# Designing a minibinder against a Rhizoctonia solani lectin domain

The target is a ricin B lectin domain-containing protein from Rhizoctonia solani: MSSSPTLPEGVYRIYDGRGRWLSQSGVKPGTGAGTQLVLLTEEEGTDAGFNWSLGYDNSHSGYTLQNEATGLYASFEGDATEHAHLGAHSTPRHYDLVPVGARGLKVILKGSKLRLDASPCIMYPPMIELSTDTNAKSSEAAINWEFQLQHT

The starting binder has three helices and 93 residues: MSEELDKELLEVVKELSESVIKYVKPTGGMSEFMKKLYPLAEKFNETDDEEEKRKIMLEVIKLFVDSPDYEPNLSGKGLEIMKKMKKWLEENQ

The predicted pose of the binder on its target:
């Protein structure tokens, strides 16, 4: 039994530490899903976009993030490469949650060194990518995600 | 149309195109928006012809104006840039 960093399954908002939350873009109650994962402020987003069901998949030994409103996973198509952009997809990808300091977690693509982070591409809202770059001078400071339990 | 606005937006498109080519890998996942933007950025970076660059700038600006969930974020000025893109588009259609 893990004594720490393991999070219980449940619905979380996933905070970047800088005023934005991981969101599926374009999500509205009763409409189709967006395909993009982005960082939005509370005023820019909605609960439908912000609420992620954290699950653990025993067959892959990894966590999944499934948008509660759409049923789509934080995932991507194609090869797991640096700068691949995350979207909302029906096929999950699996992650390790790795503690950093007292409150933060890195979200690492299972089997890789690639983490979820904000793309350094000059776009707004910030898009989510697979990243190896932790240098604050080359992009926004690397995110230490805070999982904020909403409900179980 | 203001020569200052034209020059400013051309610089925005130049910096955006360079950023896209540097930080978006087409062999990995791309959003639907990026699938439209990436070829424009590629062409912008590859052409020397000023007239062609302006045609590409028009298409980039149209793409952003038609996709209001996204903005170029040059130095945190995304909303200001979007307002300028809308103004430029009105003056150059």
């Amino acid at each position: 039994m893990s004594s720490s960093p393991t999070l219980p399954e449940g619905v979380y908002r996933i905070y970047d530490g800088r005023g934005r939350w991981l969101s599926q873009s374009g999500v509205k109650p009763g409409t189709g899903a967006g395909t993009q994962l982005v960082l939005l402020t509370e005023e820019e987003g909605t609960d439908a976009g912000f609420n992620w069901s954290l699950g653990y998949d025993n067959s892959h030994s990894g966590y999944t993030l499934q948008n509660e409103a759409t049923g789509l996973y934080a995932s991507f198509e194609g090869d797991a490469t640096e700068h691949a952009h995350l979207g909302a997809h029906s096929t999950p990808r699996h992650y390790d949650l790795v503690p950093v300091g007292a409150r933060g977690l890195k979200v690492i693509l299972k089997g890789s060194k690639l983490r979820l982070d904000a793309s350094p591409c000059i776009m707004y809202p910030p898009m989510i990518e697979l990243s190896t770059d932790t240098n604050a001078k080359s992009s926004e400071a690397a995110i230490n995600w805070e999982f904020q339990l909403q409900h179980t | 149309m203001s020569e200052e606005l034209d020059k400013e937006l051309l610089e925005v498109v130049k910096e955006l195109s360079e950023s896209v080519i540097k930080y978006v890998k087409p062999t990995g996942g791309m959003s639907e928006f990026m699938k439209k933007l990436y070829p424009l950025a590629e062409k912008f970076n590859e052409t020397d012809d000023e007239e062609e660059k302006r045609k590409i700038m028009l298409e980039v600006i149209k793409l952003f104006v038609d996709s209001p969930d996204y903005e170029p974020n040059l130095s945190g000025k995304g909303l200001e840039i979007m307002k300028k893109m809308k103004k430029w588009l009105e003056e150059n259609q």

The site consists mostly of target loops. One presents the largely hydrophobic stretch P120, C121, I122, M123, Y124 and P125, while Q36, E77, H83 and H85 supply more polar surface. All effects on binding described here, like the structures, come from a prediction model and not from laboratory measurement. Every mutation is in the binder, and each mutant is built on and compared with the running best, initially the starting design.

## The binder's helices and the loop beside target Y124

Problem. What happens with E32T+D69Y, in helix 2 and the loop after helix 3?

Solution. The pair is predicted to diminish binding sharply, and no reliable complex emerges. Binder E32 has no stable target contact, and D69 only grazes target Y124 and P125, so the contacts do not explain the loss.

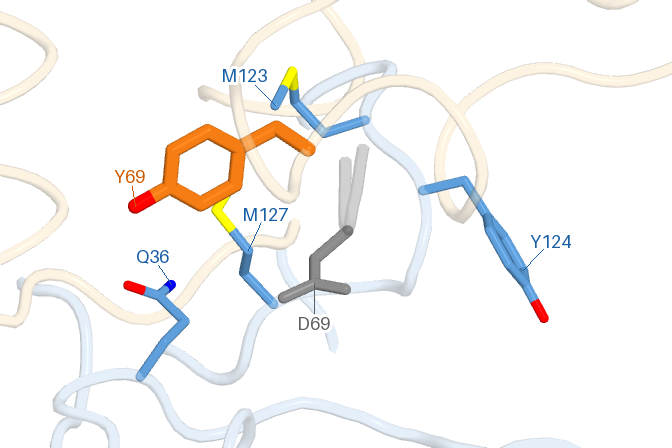
D69Y overlaid on the earlier pose near target Q36, M123, Y124 and M127, with the old side chain gray, the new one orange and target residues blue. In every panel, a dashed line is a polar contact in that particular model; the text goes by what most predictions agree on, which may be fewer bonds.

Problem. How does S19L, in helix 1, fare?

Solution. It is predicted to be strongly deleterious. Binder S19 rests against target I122 and hydrogen-bonds to its backbone; with leucine, the binder cannot be placed with confidence. Leucine lacks the hydroxyl and probably crowds a spot that suits a small polar residue.

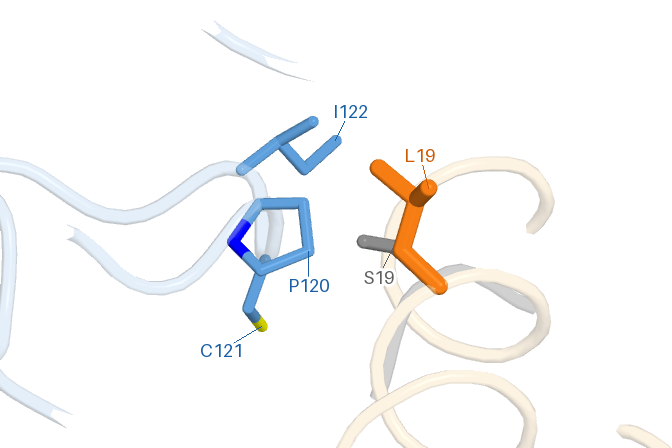
S19L overlaid on the earlier pose beside target P120, C121 and I122.

Problem. What does E71F do in the loop after helix 3?

Solution. Predicted binding falls steeply, leaving no dependable pose. Binder E71 lies against target Y124, and their backbones share a hydrogen bond. Although aromatic rings can stack, a rigid phenylalanine may not fit this backbone pairing.

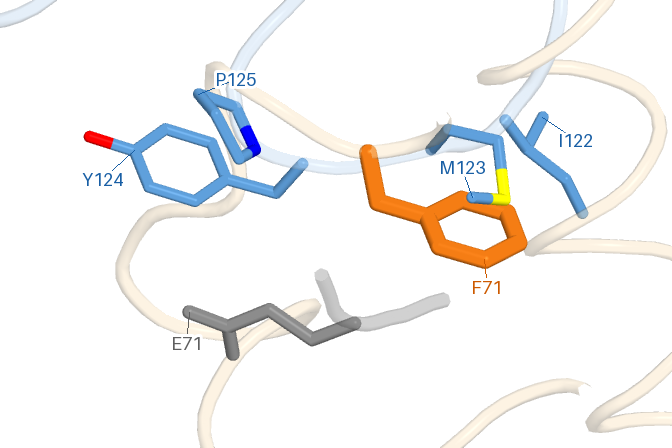
E71F overlaid on the earlier pose near target I122, M123, Y124 and P125.

Problem. What does E71Q do at the same position?

Solution. It is predicted to boost binding greatly and becomes the running best. Q71 keeps both interactions with target Y124, and binder L74 now meets target I122. Glutamine has nearly glutamate's shape without its charge, which plausibly makes it easier to bury against a tyrosine ring.

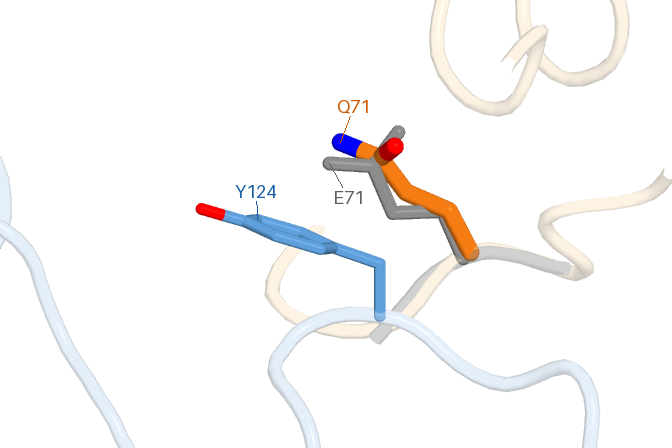
E71Q beside target Y124.

Problem. What follows from D6E+P39E, in helices 1 and 2?

Solution. The pair is predicted to be beneficial, and both mutations are carried forward. Neither position steadily touches the target, before or after. Elsewhere, binder V24 meets target H85, binder L37 meets target M123, and binder K25 gains a backbone hydrogen bond with target H83. Removing a proline may regularize helix 2, but neither mutation is tested alone.

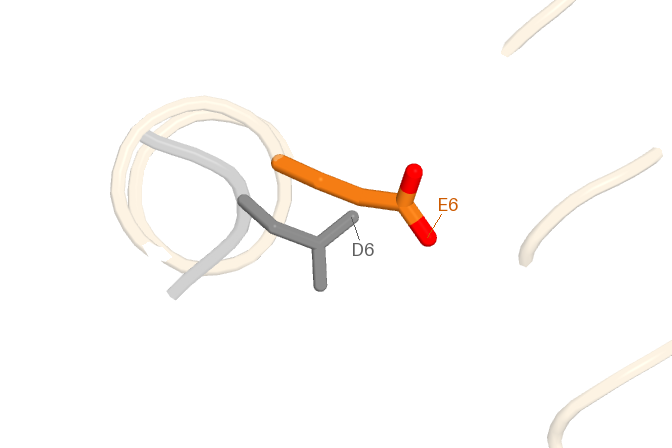
D6E, with no target residue close enough to draw.

Problem. How does K22Y+N73Y, in helix 1 and the loop after helix 3, compare?

Solution. Binding is predicted to diminish greatly. Either residue at binder position 22 only brushes target H83. Y73 retains asparagine's backbone hydrogen bond with target I122 and its contact with target M123 and Y124, while binder T27 gains contact with target A84. These contacts leave the decline unexplained.

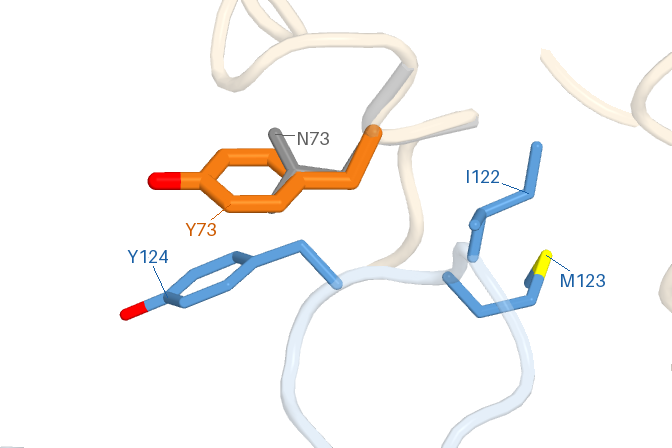
N73Y beside target I122, M123 and Y124.

Problem. What is the effect of D69Y+Q71V, both in that loop?

Solution. This mutant is predicted to be deleterious. In the running best, binder D69 forms a salt bridge with target K28; tyrosine trades it for contact with target G26. V71 preserves the interactions with target Y124, and binder Y70 shifts from target M127 to M123. The lost charge pair may matter, as may valine's branching.

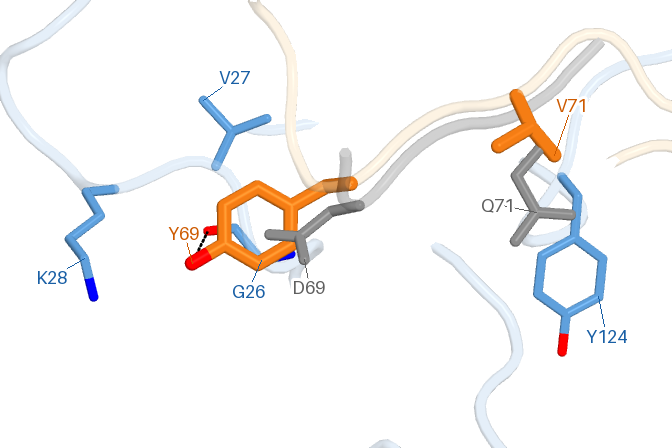
D69Y+Q71V near target G26, V27, K28 and Y124.

Problem. What comes of F33Q+P72V, in helix 2 and the same loop?

Solution. A large loss of binding is predicted. Binder F33 leans on target M123, whereas Q33 has no lasting contact. V72 touches target I122 more fully than proline does, and binder M34 and Y70 reach target M123. These gains may not make up for losing the aromatic ring or proline's rigidity.

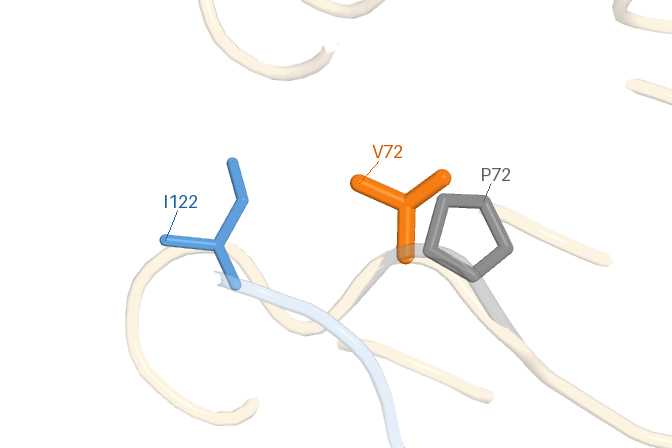
P72V beside target I122.

## Positions around the interface

Problem. Does K53Q, in helix 3, change binding?

Solution. It is predicted to be neutral, so the running best stays. Neither lysine nor glutamine here holds a target contact, consistent with a tolerant position.

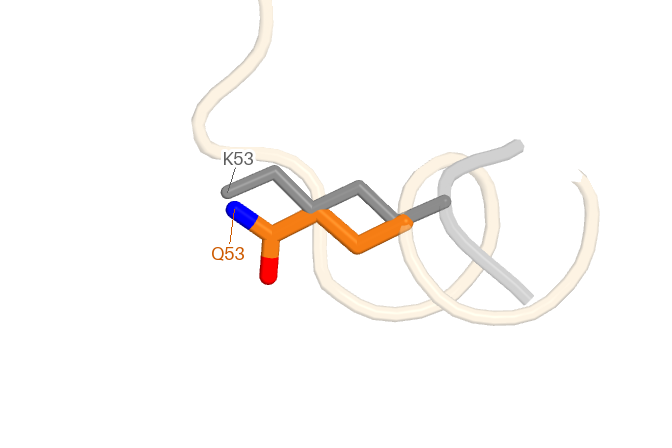
K53Q, with no target residue close enough to draw.

Problem. What about M1P+K53Q+S75A, which also alters the N-terminus and the loop after helix 3?

Solution. The combination is predicted to boost binding and becomes the running best. None of these positions steadily contacts the target in either form. Elsewhere, binder V20 meets target C121, binder T27 meets target F76, and binder K25 adds a backbone hydrogen bond with target H85, while binder Y70 leaves target M127. The neutral prediction for K53Q alone suggests an indirect effect involving M1P, S75A or both.

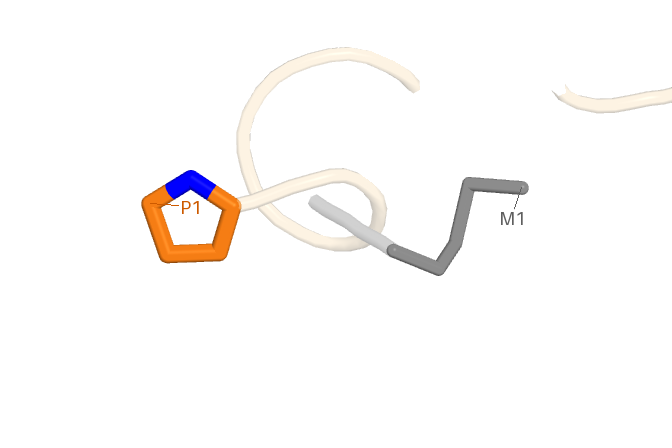
M1P with the old binder overlaid on the new pose and no target residue close enough to draw.

## Helix 1 and its neighbors, from target H83 to M123

Problem. How does L16M+S19L, in helix 1, fare?

Solution. It is predicted to be highly deleterious, with no trustworthy pose. In the running best, binder L16 touches target M123 and binder S19 bonds to the backbone of target I122. S19L does similar damage alone, so little can be inferred about methionine.

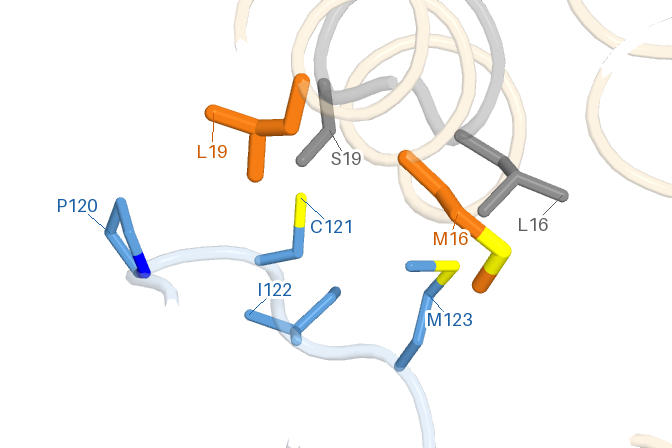
L16M+S19L near target P120, C121, I122 and M123.

Problem. What happens with V20T+K25E+Y70E, spanning helix 1 and two loops?

Solution. Modelled binding drops drastically, and the binder's placement becomes uncertain. Beforehand, binder V20 touches target C121, and binder K25 pairs with the backbones of target H83 and H85. Binder Y70 hydrogen-bonds to target S25 and Q36 and lies against target Q36 and P125. More polar or acidic replacements may suit these surfaces poorly, but their effects cannot be separated.

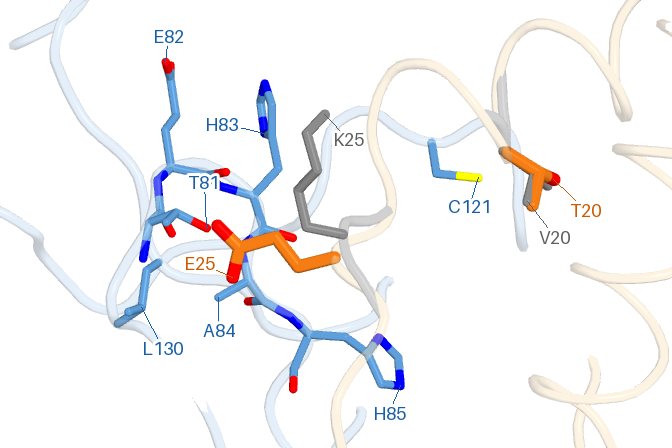
V20T+K25E overlaid on the earlier pose near target E82, H83, H85 and C121.

Problem. What does L16I+L37K do in helices 1 and 2?

Solution. It is predicted to diminish binding severely, and no convincing complex forms. Both binder leucines contact target M123. Isoleucine changes the shape of this hydrophobic surface, and lysine brings a charge that is probably costly to bury.

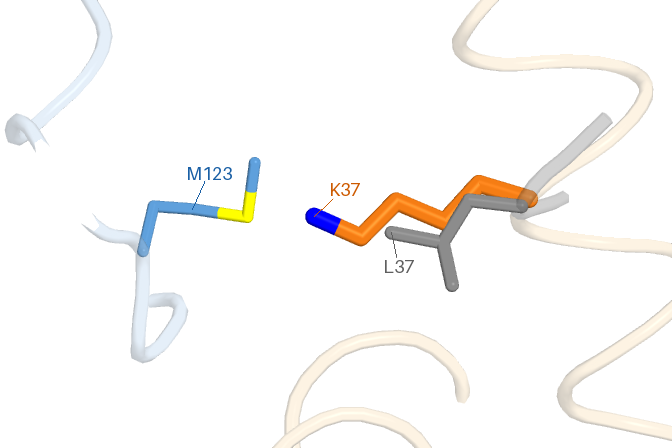
L37K beside target M123.

Problem. How does the loop mutant K25Q+N73Q compare?

Solution. Its predicted binding is far weaker. Q25 keeps its interactions with target H83 but loses the backbone bond with target H85, while Q73 retains asparagine's contacts. Binder V20 leaves target C121, and binder T27 leaves target F76 and A84. This loosening seems to outweigh new contacts from binder S31 and Y70 to target Q36 and M127, respectively; either mutation could cause it.

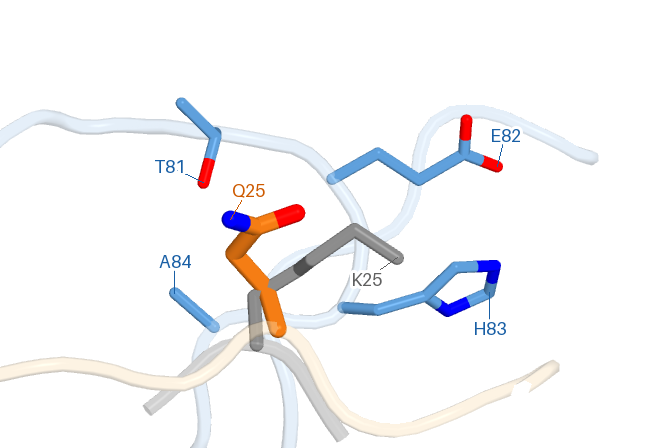
K25Q near target T81, E82, H83 and A84.

Problem. What is the effect of L16I alone?

Solution. It is predicted to be strongly deleterious. Isoleucine loses leucine's contact with target M123 and merely skims target I122. Binder V20 and T27 part from target C121 and F76, and binder K25 loses its bond with target H85, although binder S31 and Y70 again gain contacts. Branching nearer the backbone apparently spoils the fit despite similar hydrophobicity.

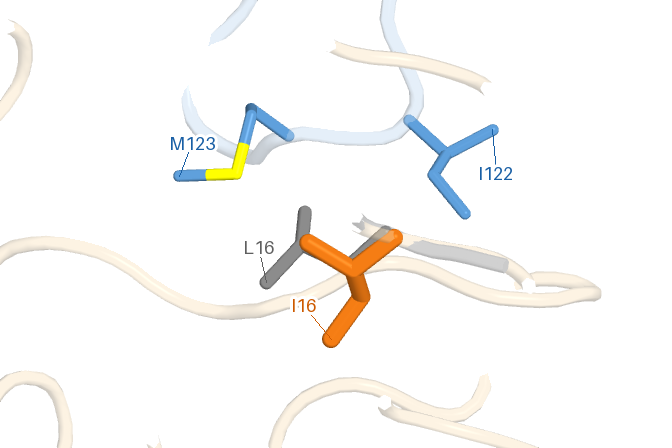
L16I beside target I122 and M123.

Problem. What comes of S19V+S31K, in helix 1 and the following loop?

Solution. Binding is predicted to diminish sharply, with no reliable pose. Valine cannot reproduce the side-chain hydrogen bond from binder S19 to target I122, and lysine adds bulk and charge where binder S31 meets target Q36. The result fits a need for serine at 19 without isolating it.

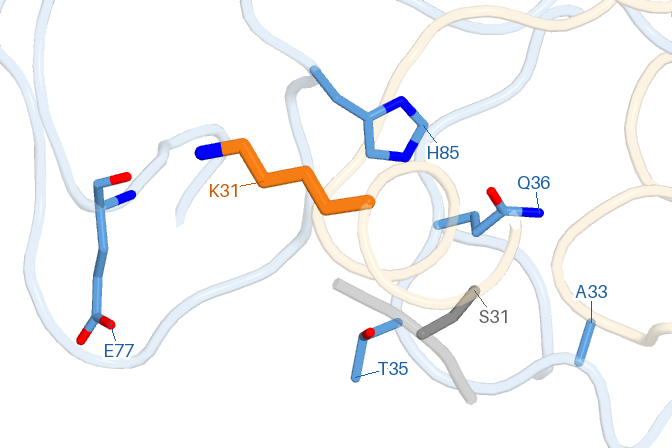
S31K overlaid on the earlier pose near target T35, Q36, E77 and H85.

Problem. What follows from the loop mutations K25E+G28A+N73H?

Solution. They are predicted to be very deleterious, and the pose shifts. E25 gives up target H83 and H85 and only grazes target G26. A28 loses glycine's backbone bond with target E77, and H73 moves from target I122, M123 and Y124 to A118 and P126. Binder V20, Y23 and V24 also lose contacts. Disrupted backbone pairing is a likely cause, though no single mutation can be blamed.

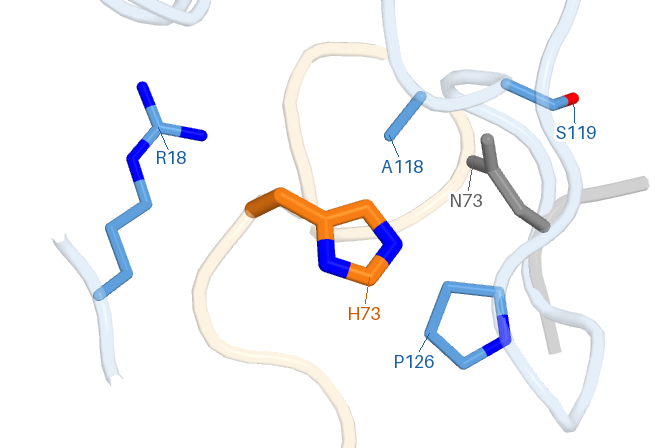
N73H near target R18, A118, S119 and P126, with the old binder overlaid on the new pose.

## The interface as a whole

The best design carries M1P+D6E+P39E+K53Q+E71Q+S75A and is predicted to bind far better than the start, with a confidently modelled interface: PSEELEKELLEVVKELSESVIKYVKPTGGMSEFMKKLYELAEKFNETDDEEEQRKIMLEVIKLFVDSPDYQPNLAGKGLEIMKKMKKWLEENQ

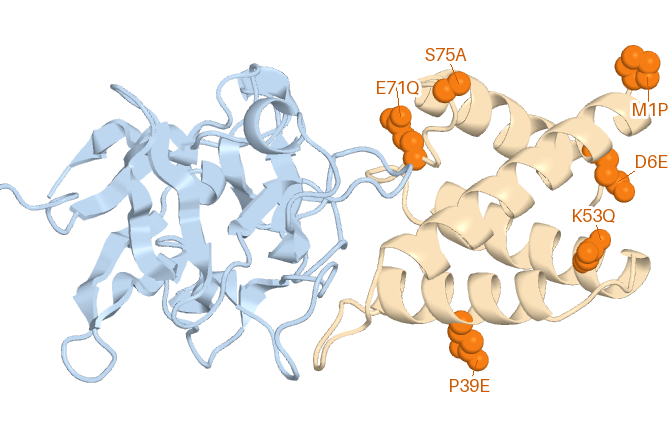
The final complex, with the target pale blue, the binder pale orange and side chains that differ from the start as orange spheres.

The predictions favor a hydrophobic cradle for target M123, built from binder L16, F33, L37 and F64, with leucine preferred over isoleucine at 16. Nearby, binder V20 and Y23 cover target C121, and the small hydroxyl side chain of binder S19 reaches the backbone of target I122.

They also favor loops that pair backbone to backbone: binder K25 and G28 with target H83, H85 and E77, and binder Q71 and N73 with target Y124 and I122. Uncharged, flexible glutamine does best among the residues tried at 71, while binder Y70 supplies both a ring and hydrogen bonds.

The clearest changes to avoid are leucine at 19, isoleucine at 16 and phenylalanine at 71. Combined mutants also argue, less directly, against polar residues in the cradle and against replacing binder K25, D69 or N73. Positions outside the interface remain worth varying, since changes there can improve predicted binding.